How does a small protein hold on to a surface that mixes oily and charged side chains? The site here, on a response regulator from Alphaproteobacteria, sets exposed phenylalanine and leucine among serine, glutamate, arginine and histidine. A binder has to cover the nonpolar groups while leaving the polar ones with partners or access to water.

Target sequence: MKVLVLEDDELLASLLAEELSEAGYEVLGPAETVAGAFGIIAQGQMPDLALVDIRLRYGSRGTEFVKEARERFDFPCIFVSAEASEAFLHRHLALGYIGKPYPPAHIVECVAMAEEMIEGRQPERIPEGFHLFA

Starting design, an 88-residue minibinder: NELEKARDEVLEKIKSSEAEYFTVLVIVDANGKIIFEVVEEEDEEVEEEFAAEPEGGQLFLLVRASKEKVIEYVKEGIKKMEEELAKQ

Predicted complex (target, then binder):
Amino acid sequence: MKVLVLEDDELLASLLAEELSEAGYEVLGPAETVAGAFGIIAQGQMPDLALVDIRLRYGSRGTEFVKEARERFDFPCIFVSAEASEAFLHRHLALGYIGKPYPPAHIVECVAMAEEMIEGRQPERIPEGFHLFA
Amino acid sequence: NELEKARDEVLEKIKSSEAEYFTVLVIVDANGKIIFEVVEEEDEEVEEEFAAEPEGGQLFLLVRASKEKVIEYVKEGIKKMEEELAKQ
């Protein structure tokens, strides 16, 4: 499964990519900007899932990426947010959100749950720190 | 009750703030635990939002508005949440 990571914290992005790769997922990016994330897709690397940090540098918002991606493509998204209300404002665009701060190793459980949902299964368990939208 | 305490705490945070716009989230989880978040919106007119409904075994209130409107919507939303809980 190909996972696009949109996260502008270089250290966190590297840790997420490492955790996901060790679990056997293919990581696209990580991208630091909305334009960078779309650039990866334009180069022919279509994700199966995107992990999208809502707040990015220079006033940019990951919600901008998700809004456009939902219009143009079929892959689902999971938000990463320090503020639950920002994720809830866009709850119709994503599977759910992961609250910050979170341990980077925890991300694998969240992605595995999303993989089950993409395959049309109900997840057996919702990982702590993940908040599923209906 | 616990929802009324959360309401009063949320309203106090709003009334004591100098911000002009707010986003408020109140959640009652499946175990009856109440979690709330009050966010001061920076300086731009916000698109209004009001939702008070069940979601995934939880009940939530989401309000985004100007200071005076958000106070009114929080009061109305908590009342609706209390009514939904009473139906159980």
């Amino acid at each position: 499964m190909k996972v696009l990571v949109l996260e502008d914290d270089e250290l966190l992005a590297s840790l997420l990519a490492e955790e996901l790769s060790e679990a056997g997922y293919e990581v696209l990016g990580p991208a630091e900007t909305v334009a960078g994330a779309f650039g990866i897709i334009a180069q022919g690397q279509m994700p199966d899932l995107a992990l999208v940090d809502i707040r990015l540098r220079y006033g940019s918002r990951g919600t901008e990426f998700v809004k456009e991606a939902r219009e143009r493509f079929d892959f689902p998204c999971i938000f990463v947010s320090a503020e639950a209300s920002e994720a809830f404002l866009h709850r119709h665009l994503a599977l759910g959100y992961i609250g910050k701060p979170y341990p980077p190793a925890h991300i694998v459980e969240c992605v595995a749950m999303a993989e089950e949902m993409i395959e049309g299964r109900q997840p057996e368990r919702i990982p702590e720190g993940f908040h599923l939208f209906a | 009750n616990e929802l009324e305490k959360a309401r009063d705490e949320v309203l106090e945070k709003i009334k004591s703030s100098e911000a002009e716009y707010f986003t408020v989230l109140v959640i009652v989880d499946a175990n009856g635990k109440i979690i709330f978040e009050v966010v001061e919106e920076e300086d731009e007119e916000v698109e209004e939002e009001f939702a008070a409904e069940p979601e995934g075994g939880q009940l939530f209130l989401l309000v985004r508005a100007s200071k005076e409107k958000v106070i009114e919507y929080v009061k109305e939303g908590i009342k609706k949440m209390e009514e939904e809980l009473a139906k159980q």

All structures and outcomes here are computed from models of the interface, not measured. Changes are always to the binder, and the starting sequence is the first working design.

What happens with L to I at position 25, E to R at 37, L to I at 62 and R to Y at 64?

Prediction: Binding is far weaker. In the working design, L25, L62 and R64 together cover the target's F88 and L89, while E37 hydrogen-bonds to target S85. The variant cannot be placed reliably, so its contacts are unknown and no single change can be blamed.

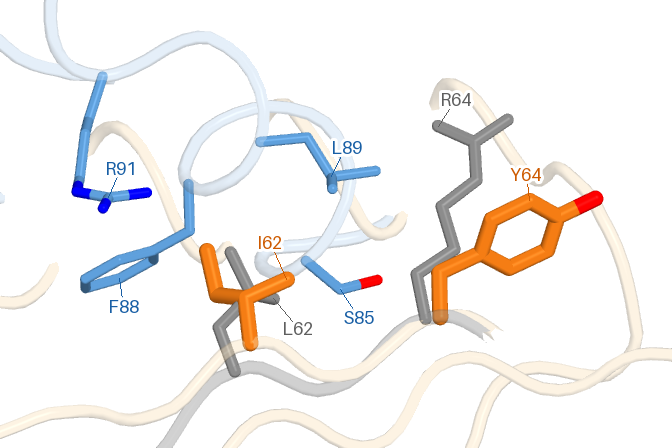
L to I at 62 and R to Y at 64, overlaid on the earlier pose, with old side chains gray, new ones orange and target S85, F88, L89 and R91 blue. These views use one predicted model apiece and draw its polar contacts as dashes; the description keeps to bonds found in a majority of the models.

How about I to M at position 27, V to E at 39, E to G at 55 and F to L at 60?

Prediction: The set ranks lower, with an uncertain pose. Binder I27 and F60 both lie against target F88, and E55 hydrogen-bonds to the backbone of target A134, so several contacts are at risk together.

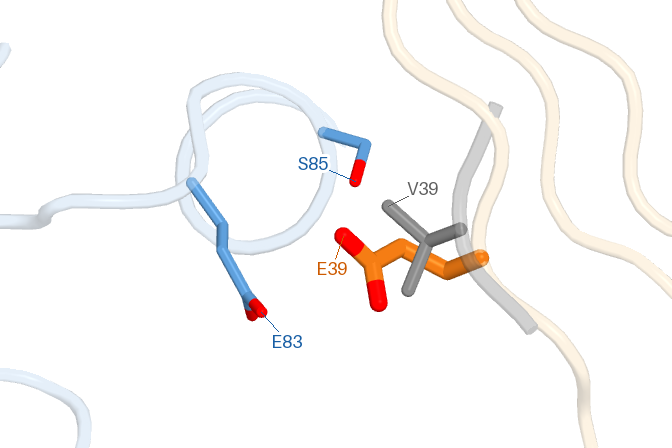
V to E at 39, near target E83 and S85.

On the third strand, what do E to W at position 53 and E to D at 55 do?

Prediction: They are expected to hurt. Tryptophan cannot reproduce E53's salt bridge with target R91, and the shorter aspartate may fall short of A134. Neither idea can be checked, as no dependable pose emerges.

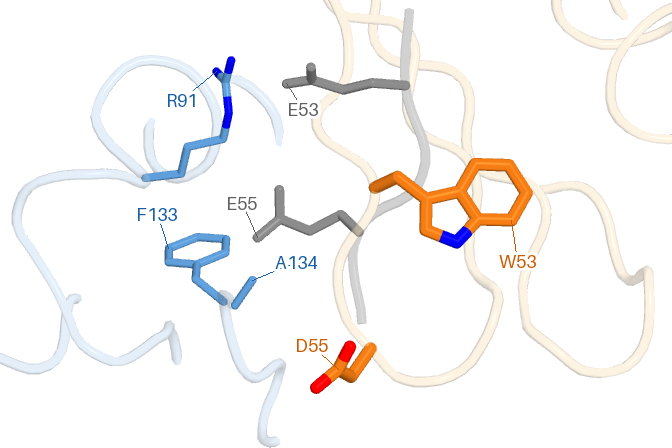
E to W at 53 and E to D at 55, overlaid on the earlier pose by target R91, F133 and A134.

What does L to M at position 25 do alone?

Prediction: It ranks lower. L25, on the first strand, nestles against target A84, S85 and F88. Methionine is also oily, but unbranched and more flexible, and the model no longer settles on a binding position.

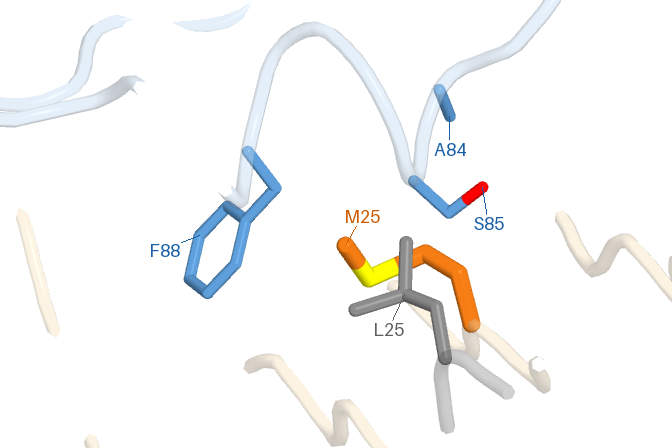
L to M at 25, with target A84, S85 and F88.

And L to F at position 25?

Prediction: Binding is weaker, and the pose is again unreliable. With both methionine and phenylalanine trailing leucine, this spot probably depends on shape as well as hydrophobicity.

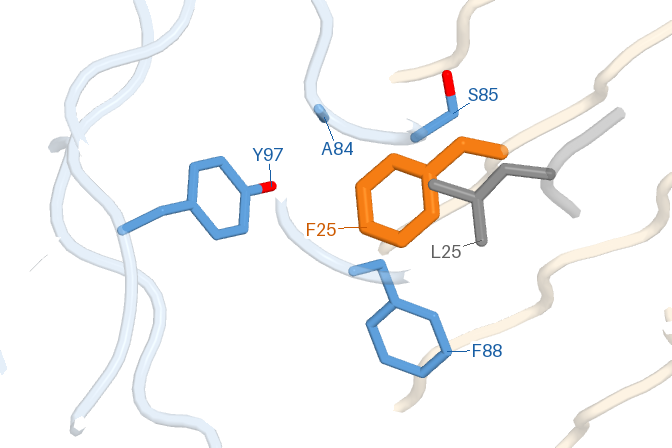
L to F at 25, among target A84, S85, F88 and Y97.

What comes of V to I at position 39, on the second strand?

Prediction: The change is expected to hurt. V39 only grazes target E83 and S85, yet one added carbon leaves the placement in doubt. The contacts do not explain why.

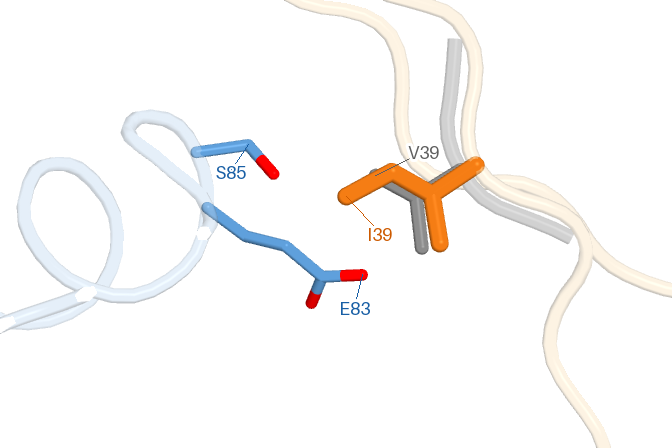
V to I at 39, overlaid on the earlier pose near target E83 and S85.

How does the design respond to E to Y at position 53, F to A at 60, L to Q at 62 and I to L at 71?

Prediction: It ranks lower and lacks a trustworthy pose. Position 71, in a helix, has no steady contact to lose. The other changes remove a charge facing target R91 and much of the nonpolar cover for F88 and L89, any of which could matter.

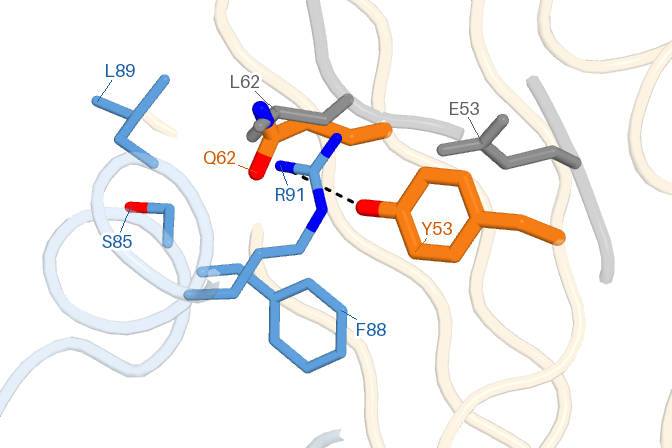
L to Q at 62 and E to Y at 53, with target S85, F88, L89 and R91.

What about T to K at position 23?

Prediction: Binding is weaker, with no clear docking position. T23 sits on the first strand, brushing target S85 and L89. A long, charged lysine may be awkward there, though such light contacts offer little evidence.

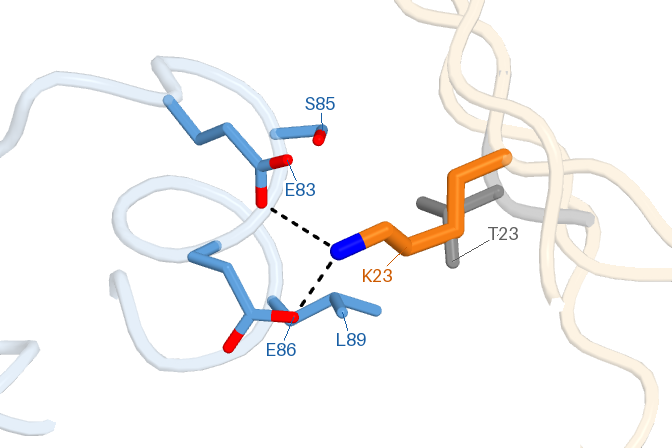
T to K at 23, near target E83, S85, E86 and L89.

What follows from T to H at position 23 with V to Y at 39?

Prediction: The pair ranks far lower. Both small residues border target S85, and rings in their place might crowd it. Without a reliable pose, that remains an inference.

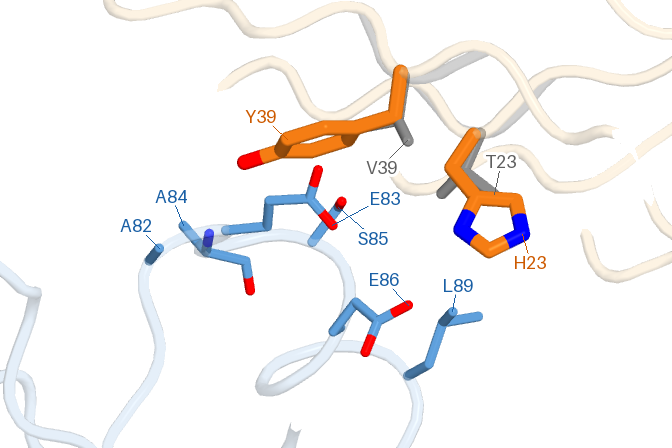
T to H at 23 and V to Y at 39, overlaid on the earlier pose beside target S85 and its neighbours.

How do E to D at position 55 and L to S at 62 fare?

Prediction: They are expected to hurt badly, and the pose is unresolved. Serine is too small and polar to cover target F88 and L89 as L62 does, but the aspartate may share the blame.

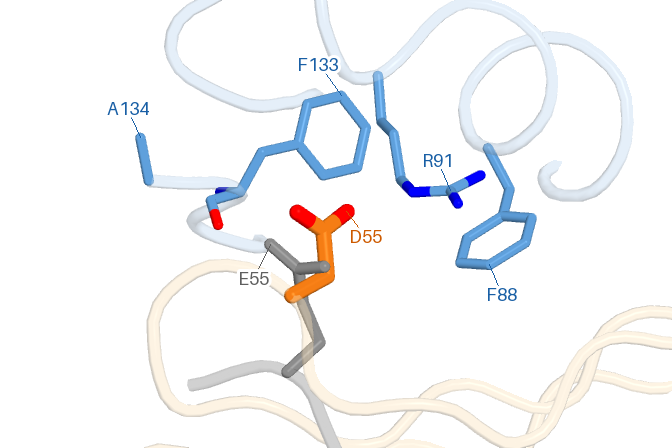
E to D at 55, with target F88, R91, F133 and A134.

What is the effect of T to V at position 23, L to F at 25, E to A at 37 and F to Y at 60?

Prediction: Binding is much weaker, with no credible placement. Phenylalanine at 25 already ranks lower alone, and alanine cannot make the side-chain hydrogen bonds that E37 forms around target A84 and S85.

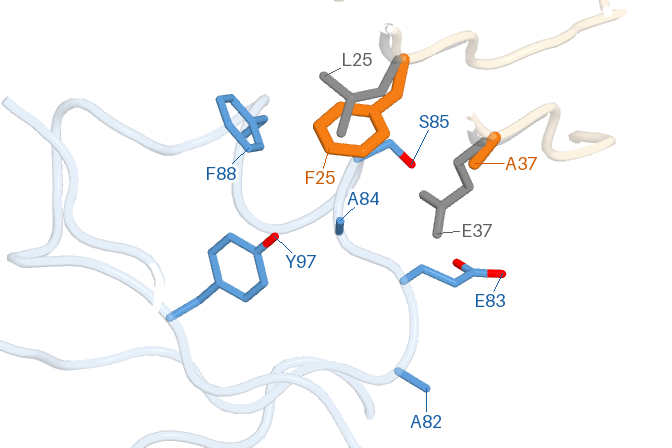
L to F at 25 and E to A at 37, overlaid on the earlier pose near target A84, S85 and F88.

Taken alone, what does F to V at position 60 do?

Prediction: It ranks lower, and its pose is uncertain. From the fourth strand, F60 rests on target F88 and R91. A broad ring suits both an aromatic neighbour and an arginine, and valine probably offers too little surface.

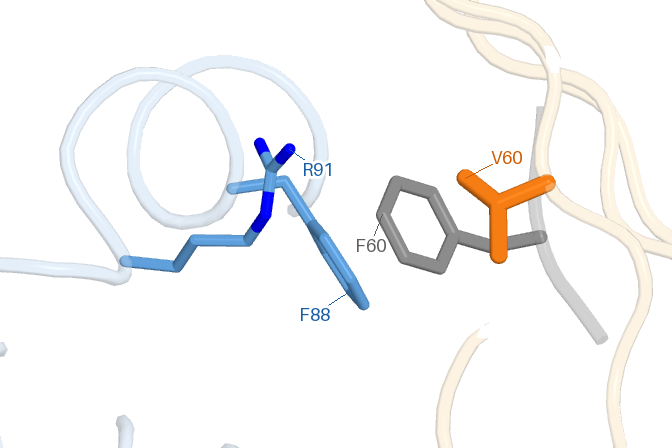
F to V at 60, facing target F88 and R91.

On the same strand, what do Q to E at position 58 and L to I at 62 do?

Prediction: Binding is stronger, and both changes enter the working design. I62 keeps leucine's contacts with target F88 and L89 and adds S85. E58 grazes target H131, where glutamine had no steady contact. Elsewhere, binder T23 settles against L89 and R64 forms a salt bridge with target E86. The credit cannot be divided, but isoleucine at 62, also present in the first trial, is evidently tolerated in this setting.

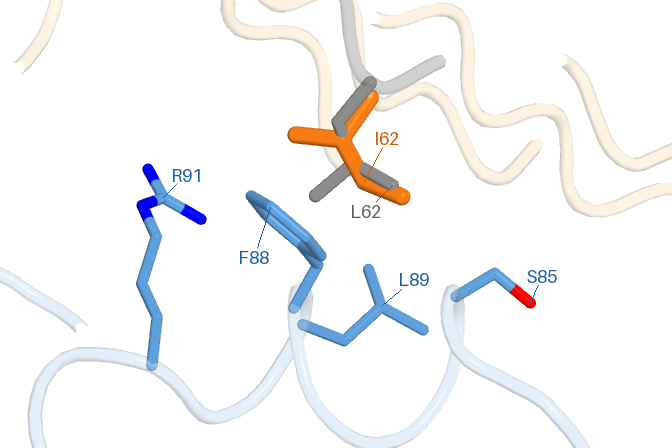
L to I at 62, with target S85, F88, L89 and R91.

What happens with E to L at position 55?

Prediction: The change is expected to help, and it is carried forward. Glutamate's hold on target A134 gives way to leucine lying against R91 and F133, and binder E58 now hydrogen-bonds to H131. The design gains despite losing T23's packing on L89 and E53's salt bridge with R91. An oily side chain plausibly suits the phenylalanine ring and arginine's carbon stem better than an acid does.

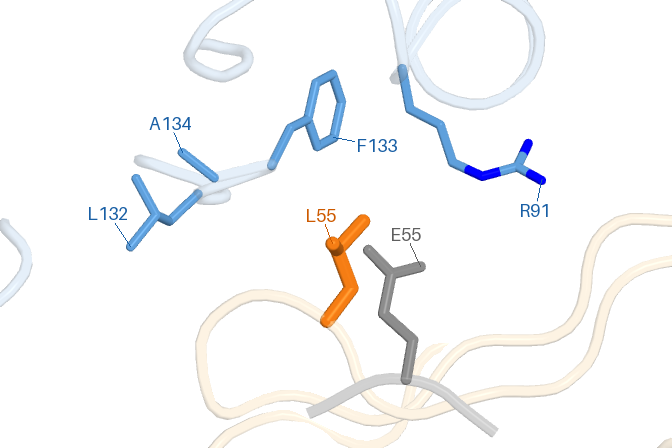
E to L at 55, beside target R91, L132, F133 and A134.

How about N to G at position 1, I to V at 27, F to E at 36 and E to V at 49?

Prediction: This variant ranks higher and becomes the working design. E36 hydrogen-bonds to target H131, where phenylalanine made no steady contact. V27 still meets F88, and position 1 stays off the interface. V49 keeps the contact with L89 but gives up the salt bridge to R91, which binder E53 regains. E40 replaces E37 as the hydrogen-bond partner of S85. No change is tested alone, so the gain belongs to the group.

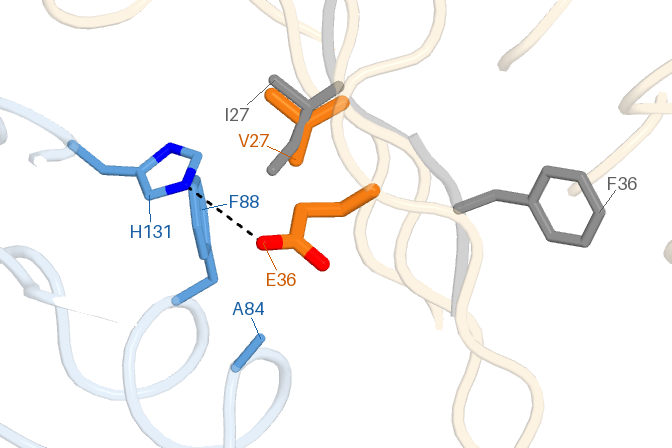
I to V at 27 and F to E at 36, with target A84, F88 and H131.

What do I to H at position 35 and E to S at 58 do?

Prediction: They rank lower. H35 presses on target H131, which isoleucine only brushed, but S58 loses the hydrogen bond to it. Binder E40 also releases S85, and E37's new contacts with E83 and A84 do not make up the difference.

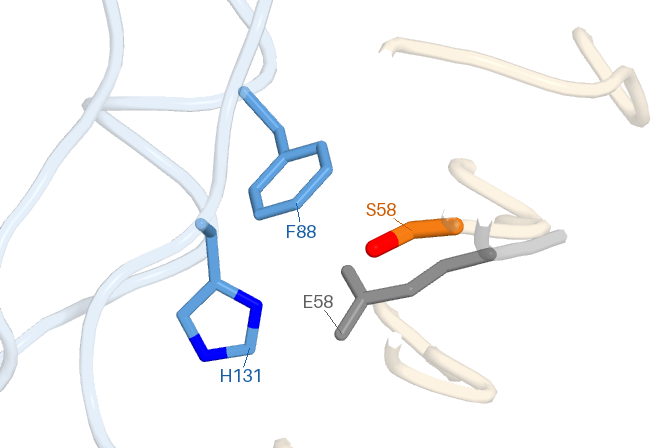
E to S at 58, near target F88 and H131.

And E to S at position 58 by itself?

Prediction: Binding is weaker. The hydrogen bond to target H131 disappears, although binder L55 gains a contact with F88. Serine can hydrogen-bond too, so glutamate's reach, and perhaps its charge, is the likely advantage.

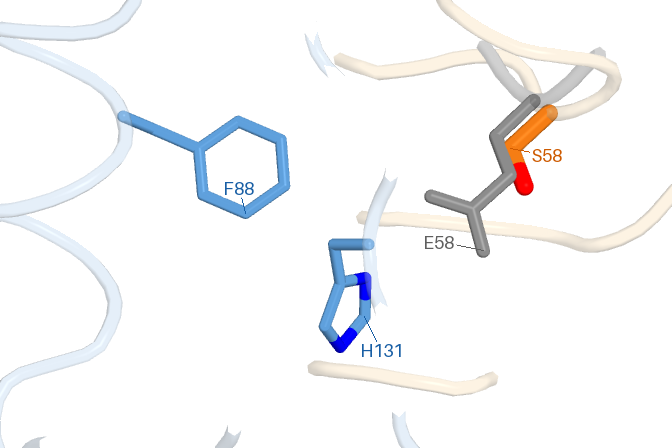
E to S at 58 alone, with target F88 and H131.

The best design overall is the working design from the fifteenth trial. It ranks far above the start and has a confidently predicted interface.

Final design: GELEKARDEVLEKIKSSEAEYFTVLVVVDANGKIIEEVVEEEDEEVEEVFAAEPLGGELFLIVRASKEKVIEYVKEGIKKMEEELAKQ

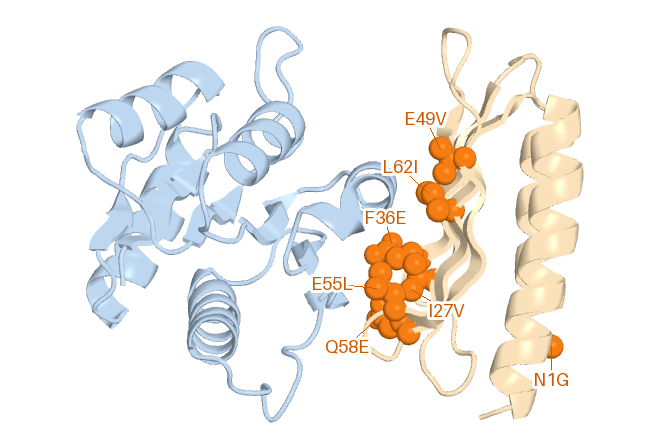
The final complex, with the target pale blue, the binder pale orange and side chains that differ from the start as orange spheres.

For this target, the predictions favor a fitted nonpolar strand face over F88 and L89, made of binder L25, V27, V49, F60 and I62, with L55 extending it to R91 and F133. Around it they favor long polar side chains: binder E36 and E58 for target H131, E40 for S85, E53 for R91 and R64 for E86. Single changes give the firmest support to leucine at 25 and 55, phenylalanine at 60 and glutamate at 58. The predictions discourage methionine or phenylalanine at 25, valine at 60, serine at 58, and larger side chains at 23 and 39 beside the target's S85.